Researcher: The target is an SMI1/KNR4 family protein from Chitinophagaceae.

Target sequence: MKKIILNGTDTTVRLERQAGVWPSQQQILDFETALGYPLPADYKEFLLTYNGGVCELKNIIKPVSGYLCDLFGLFDQSADPGIMPLKLPACDELTELWGQLPSNLLPVGAVDSGDMIAMRFYPAGVEIVIVDHEDDQLNSLVVADSFTAFLAGTVRENEP

Starting minibinder: MSKKERNLKIKILEIIHKKVKKILLKLIEKGRKNGYSSEAIREIREVKYKDWDILIKIRRLKRQ

Here is the predicted structure of the unmutated complex.
């Protein structure tokens, strides 16, 4: 298992499995171009260094704390069938799985209970949300203002 | 397929989904309490992807 450290922050999250491939800078740029938004620097570091895998979400937030999740990686084909590639929100596979997604909502992971971990893009930045995949209106819970903060569990320790 | 046959198939798949989801949540709760072995992770993942296939089938039928 490999500990996730982003921008010098120890997230305490460990990856058990990885895709076994890493993206080039050009593959990331091509993905950003197709997505229509620049990816945050910490998330690009995650893709370049770890590129997805399986982890346990310990002490992150109440509804997902202690759950296993997939964090998606950027690759053309999975060498490991248990690891899902990062895909554009409009792609057919995600539409079949989660329905039609807003173009500014990028799934970056999935909780094994079925909920989506997504990055939502705004002109001023991003936020990390948990989306109930069985909710036809895709109601979401904002849980962090960066991928690093989400993984480090720094969302609001005294939130009821 | 008739509308009645499609609706019955959807109901059957929804029942199967609820049963598979219950199994999945029990495996996760066991893992949360006792920790996750590599075998437990593999089993959870197999059940999760089976459940995803069921949900995709339901969505496809609802679009027809």
């Amino acid at each position: 298992m490999k500990k996730i450290i982003l921008n010098g922050t120890d997230t305490t999250v460990r990856l058990e499995r990885q895709a076994g491939v890493w993206p080039s800078q050009q593959q990331i740029l091509d993905f950003e171009t197709a997505l229509g938004y620049p990816l945050p620097a910490d998330y690009k570091e995650f893709l370049l260094t770890y590129n997805g895998g399986v982890c346990e979400l310990k002490n992150i937030i109440k509804p997902v704390s202690g759950y296993l999740c997939d964090l998606f990686g950027l690759f053309d084909q999975s060498a490991d069938p248990g690891i899902m590639p990062l895909k554009l929100p409009a792609c057919d596979e995600l539409t079949e799985l989660w329905g039609q997604l807003p173009s500014n909502l990028l799934p970056v992971g999935a909780v094994d209970s079925g909920d989506m971990i997504a990055m939502r893009f705004y002109p001023a930045g991003v936020e990390i949300v948990i989306v109930d995949h069985e909710d036809d209106q895709l109601n979401s819970l904002v849980v962090a203002d960066s991928f690093t903060a989400f993984l480090a569990g720094t969302v609001r320790e005294n939130e009821p | 397929m008739s509308k009645k046959e499609r609706n019955l198939k959807i109901k059957i798949l929804e029942i199967i989904h609820k049963k598979v989801k219950k199994i999945l949540l029990k495996l996760i709760e066991k893992g949360r309490k006792n920790g996750y072995s590599s075998e437990a992770i593999r089993e959870i993942r197999e059940v999760k992807y089976k459940d995803w296939d069921i949900l995709i089938k339901i969505r496809r039928l609802k679009r027809q």

Modeller: Every structure and outcome here is a model's prediction, plausible but not measured.

Researcher: What does K9L+Y36F do to the starting binder?

Modeller: It makes a poorer predicted binder. Lys9, in the binder's first helix, has no lasting target contact. Tyr36, in its loop, rests on target Leu68 and hydrogen-bonds to the Gly66 backbone. Phenylalanine lacks the hydroxyl for that bond, a possible cause, but the candidate cannot be placed reliably. The starting design remains the parent sequence.

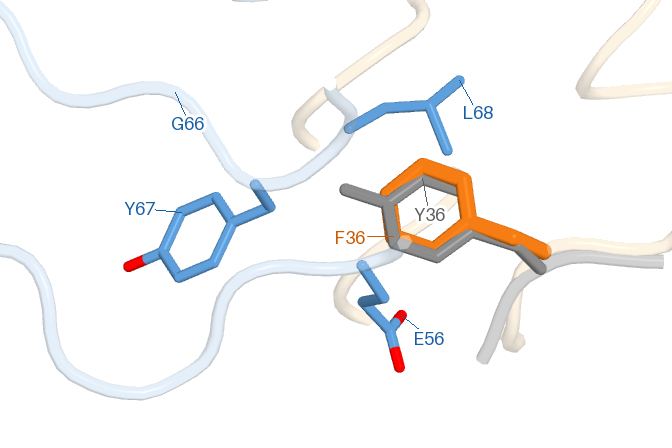
Y36F beside target Glu56, Gly66, Tyr67 and Leu68, with the old side chain gray, the new one orange and target residues blue. Throughout, dashed lines are the polar contacts of just the one model drawn; the text goes by what most predictions agree on, which may be fewer bonds.

Researcher: And I44L+R59E, in the second helix?

Modeller: This is also a poorer predicted binder, with an uncertain placement. In the parent sequence, Ile44 lies against target Asp112 and Arg59 bonds to the target's Leu97 backbone. Glutamate cannot donate that hydrogen bond and may be repelled by nearby target Glu96.

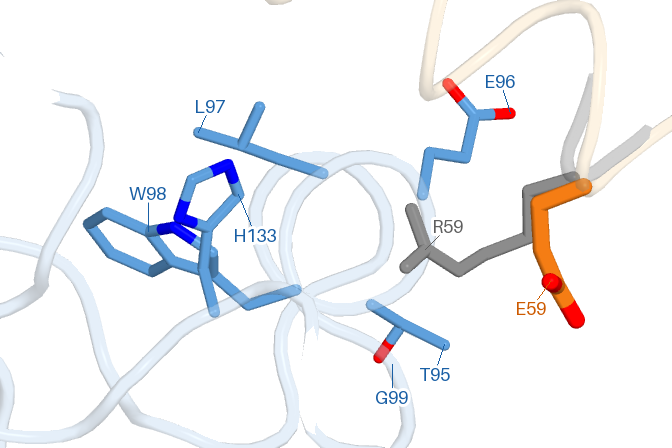
R59E laid onto the earlier pose, near target Glu96, Leu97 and His133.

Researcher: What about L24I+L25I, in the first helix?

Modeller: The candidate is a poorer predicted binder and finds no dependable position. Binder Leu24 only grazes target Asp112 and Leu25 makes no regular contact, so the interface explains little. Isoleucine branches close to the backbone and may suit the helix less well.

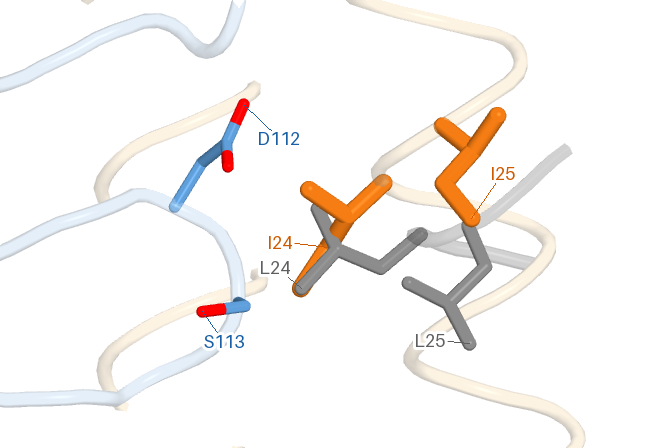
L24I+L25I near target Asp112 and Ser113.

Researcher: How does Y36H+R42D fare?

Modeller: It is a far better predicted binder and becomes the parent sequence. Binder His36 gives up tyrosine's bond to target Gly66, but hydrogen-bonds to Glu56 and nestles against Glu56, Gly66 and Leu68. In the second helix, Asp42 forms a salt bridge with target Arg17, where Arg42 had no stable partner. Binder Ser38 switches its bonding from target Glu16 to Arg17, and a salt bridge to target Asp112 appears at binder Arg32 while one disappears at Lys48. Both changes plausibly suit the local charges, and neither can take sole credit.

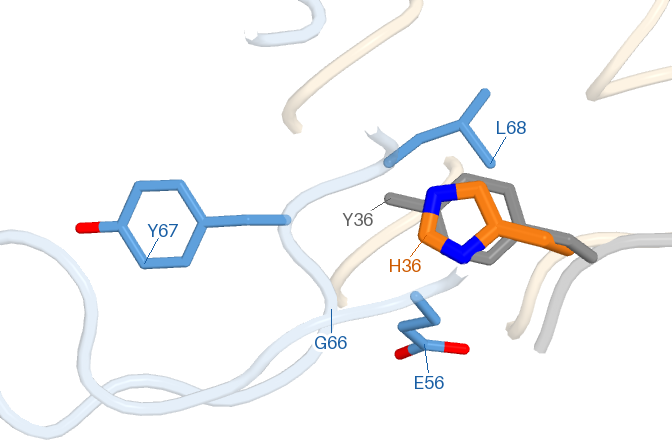
Y36H among target Glu56, Gly66, Tyr67 and Leu68.

Researcher: What happens with I28H+I44H?

Modeller: That gives a much poorer predicted binder, with no trustworthy arrangement on the target. The parent sequence has Ile28 against target Asp112 and Ile44 against target Leu68. Polar rings probably fit these spaces less well than the aliphatic side chains do.

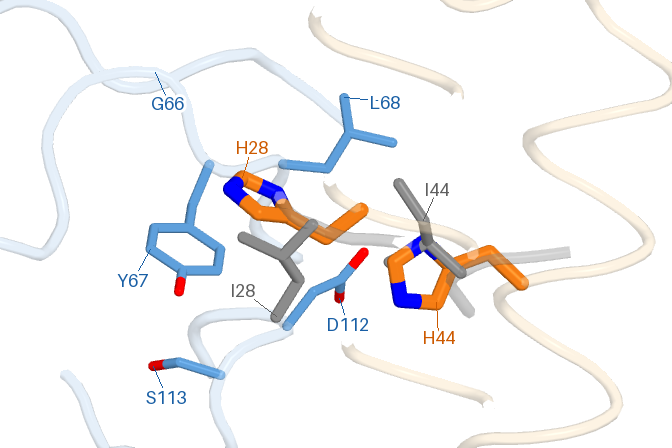
I28H+I44H near target Tyr67, Leu68 and Asp112.

Researcher: And R45W+R59Q?

Modeller: A far poorer predicted binder results, and its docking is unresolved. Binder Arg45 normally pairs with target Asp70, bonds to the Gly82 backbone and leans on Val54, while Arg59 now bonds to the target's Glu96 backbone. Both replacements remove positive charge from an acidic surface, and tryptophan adds rigid bulk, either of which could matter.

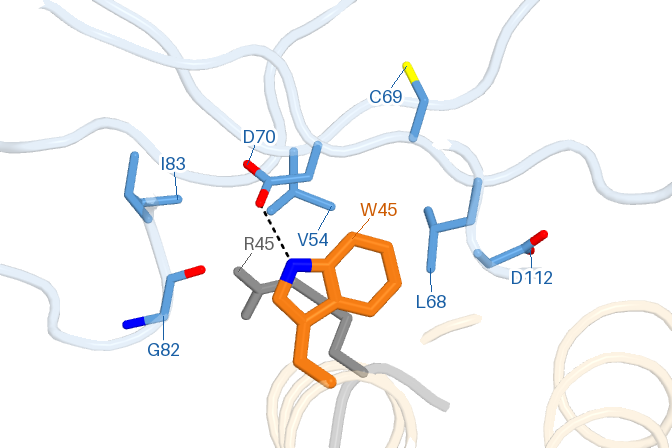
R45W near target Val54, Asp70 and Gly82.

Researcher: What does L55F+R59K give?

Modeller: Another much poorer predicted binder, again without a reliable placement. Leu55, in the binder's second helix, just brushes target His133 and Glu134, and a phenyl ring might crowd them. Lys59 keeps the charge but lacks arginine's reach and broad hydrogen-bonding tip. The two effects cannot be separated.

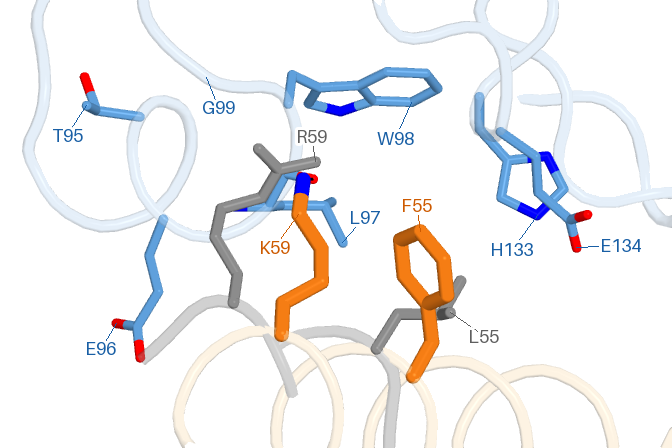
L55F+R59K near target Glu96, Leu97, His133 and Glu134.

Researcher: How about H17T+I28V, both in the first helix?

Modeller: The pair makes a far poorer predicted binder. Thr17 loses the histidine's hydrogen bond to target Glu134, while the smaller Val28 still touches target Asp112. Binder Trp52 also loses its bond to the target's Gly114 backbone, so shortening these side chains may disturb how both helices sit.

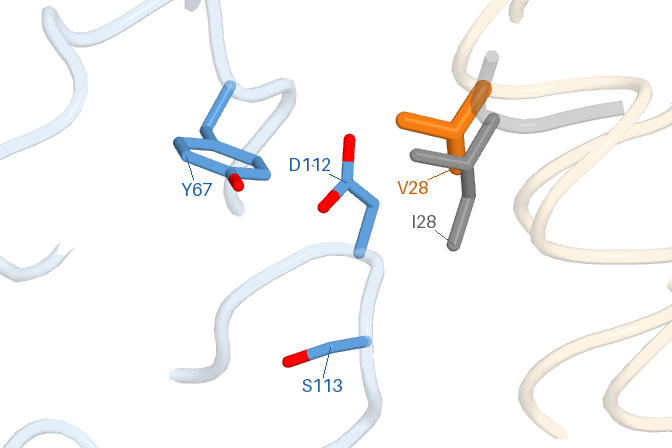
I28V beside target Tyr67, Asp112 and Ser113.

Researcher: What is the effect of D42P+R63K?

Modeller: It yields a much poorer predicted binder. Pro42 cannot keep the salt bridge to target Arg17, and proline tends to distort helices. The binder shifts, losing bonds from its Ser38 backbone to target Arg17, from Arg32 to target Asp112 and from Lys21 to target His133. Neither residue at binder position 63 holds a contact, making proline the likelier cause.

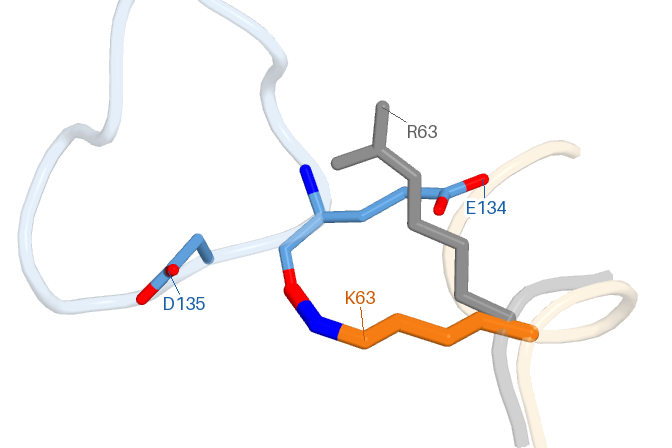
R63K near target Glu134 and Asp135, with the old binder laid onto the new pose.

Researcher: And W52Q+R59K, in the second helix?

Modeller: This candidate is a far poorer predicted binder. Binder Trp52 fills a largely hydrophobic patch of target Met84, Leu97, Trp98, Ala110 and Gly114, and bonds to the Gly114 backbone. The smaller, polar Gln52 touches only Leu97. Binder Lys59 bonds to the target backbone at Leu97 instead of Glu96. Losing the ring's packing is the likelier cause, though it is not isolated.

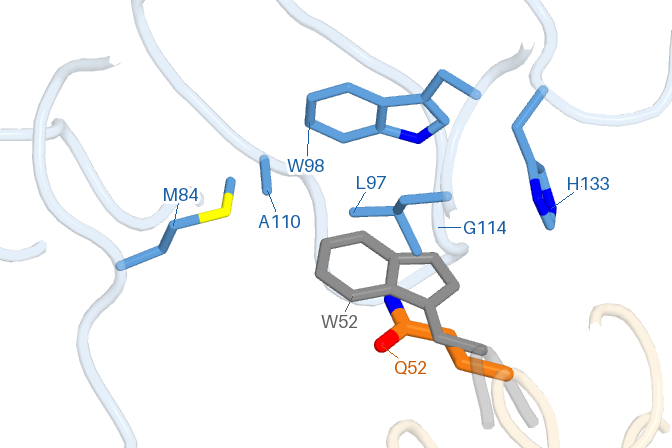
W52Q among target Met84, Leu97, Trp98, Ala110 and Gly114.

Researcher: What about K48R+D51E, on the same helix?

Modeller: It is a better predicted binder, and is carried forward as the parent sequence. Arg48 keeps lysine's salt bridge to target Asp70 and its packing on Asp112 and Gly114, and adds a bond to the Val111 backbone. Binder Glu51 reaches and hydrogen-bonds to target His133, though it stays near the like-charged Glu134. Binder Arg59 also gains a bond to the His133 backbone. The longer side chains seem to outweigh hydrogen bonds lost from binder His17 and Lys21.

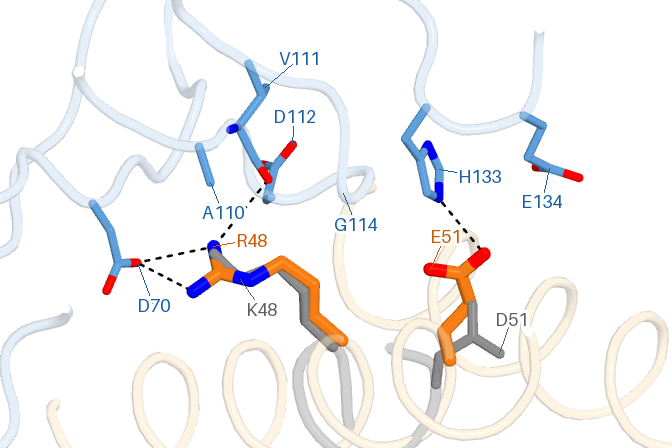
K48R+D51E near target Asp70, Val111, His133 and Glu134.

Researcher: How does R32Y+D42Y compare?

Modeller: It comes out a poorer predicted binder. In the first helix, Tyr32 still lies on target Tyr67, but lacks arginine's salt bridge to Asp112 and bond to the Gly66 backbone. Binder Tyr42 abandons target Arg17, as do Ser38 and Ile41. Aromatic bulk appears to be no substitute for these charge pairs.

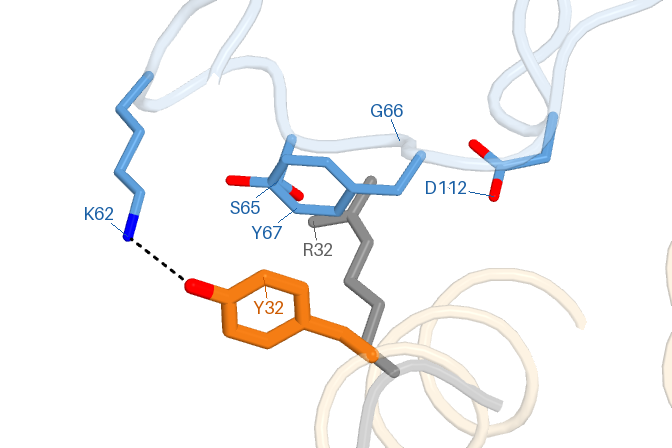
R32Y beside target Gly66, Tyr67 and Asp112.

Researcher: And R32K+R48L?

Modeller: That is a far poorer predicted binder. Binder Lys32 retains only the contact with target Tyr67, suggesting that charge alone is insufficient there. Leu48 touches target Asp112 but has no polar group for Asp70 or the Val111 backbone. Binder Trp52 also loses its bond to target Gly114.

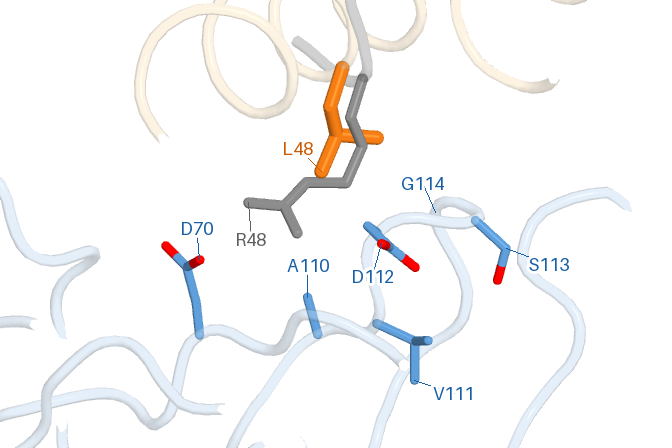
R48L near target Asp70, Val111, Asp112 and Gly114.

Researcher: What does R45G+R48E do?

Modeller: It makes a much poorer predicted binder, which sits in a different pose. Both binder arginines pair with target Asp70 in the parent sequence, and neither replacement keeps a lasting contact. Glutamate probably repels this acidic patch, and glycine may also loosen the helix.

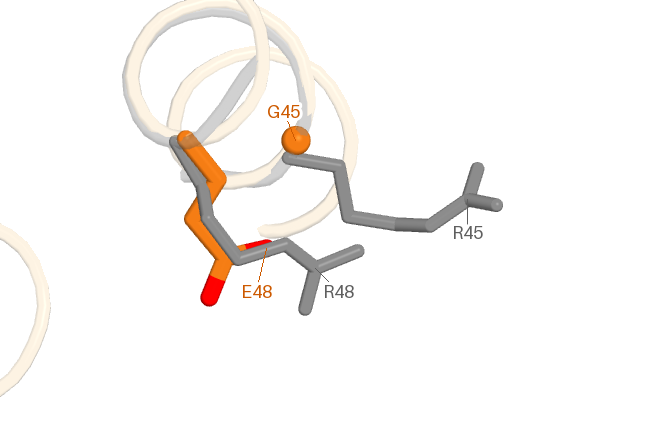
R45G+R48E with the old binder laid onto the new pose and no target residue close enough to draw.

Researcher: What happens with K21R+R32E?

Modeller: The outcome is a poorer predicted binder. Binder Arg21 preserves the salt bridge to target Glu134 and adds a bond to the Ser113 backbone. Glu32, however, loses arginine's hold on target Gly66 and Tyr67 and puts a negative charge beside Asp112. That reversal probably outweighs any gain.

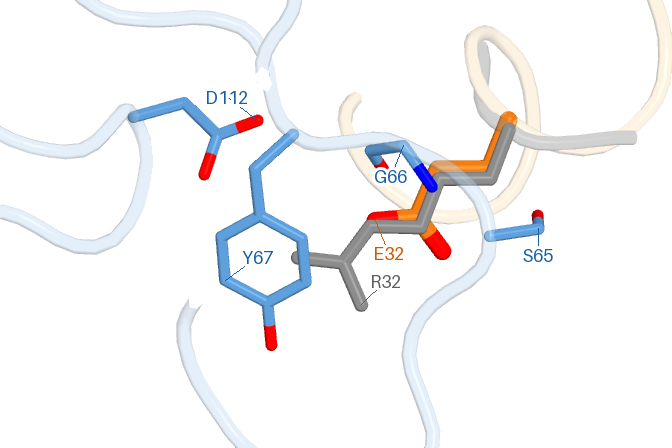
R32E near target Gly66, Tyr67 and Asp112.

Researcher: And H36Y+R59K?

Modeller: It is a far poorer predicted binder. Binder Tyr36 recovers its bond to the target's Gly66 backbone but loses histidine's bond to Glu56. Binder Lys59 holds the target backbone at Leu97 but no longer at His133. Either loss could contribute.

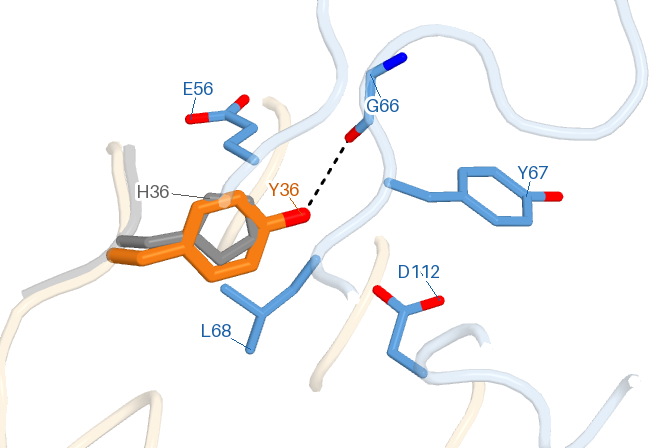
H36Y among target Glu56, Gly66, Tyr67 and Leu68.

Researcher: Which design is best overall?

Modeller: The one carrying Y36H+R42D+K48R+D51E, a far better predicted binder than the start, with a confidently modelled interface.

Final sequence: MSKKERNLKIKILEIIHKKVKKILLKLIEKGRKNGHSSEAIDEIREVRYKEWDILIKIRRLKRQ

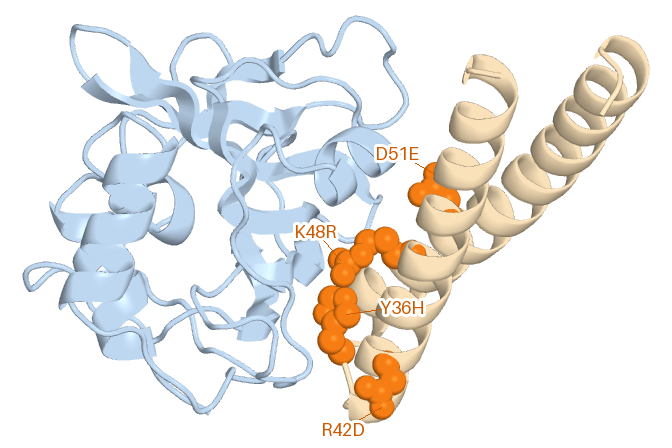
The final complex, with the target pale blue, the binder pale orange and side chains that differ from the start as orange spheres.

Researcher: What does this target want from a binder?

Modeller: The predictions favor a large aromatic anchor, binder Trp52, on the target's hydrophobic patch around Met84, Leu97 and Trp98, with aliphatic packing from binder Ile28, Ile41, Ile44 and Ile56. They favor arginines at binder positions 32, 45 and 48, matching target Asp112 and Asp70 while also bonding to backbone, and at 59 for the backbone around target Leu97. Binder Lys21 and Arg60 add salt bridges to target Glu134 and Glu96.

Positive charge is not wanted everywhere: binder Asp42, helped by Ser38, suits target Arg17. Binder His36 suits target Glu56, and binder Glu51 reaches target His133.

The predictions argue against acids facing the target's acidic patches, swapping the interface arginines for lysine, shrinking the tryptophan, putting histidines in place of the packing isoleucines, and introducing proline or glycine into the second helix. Since the changes come in pairs, each single-position preference remains an inference.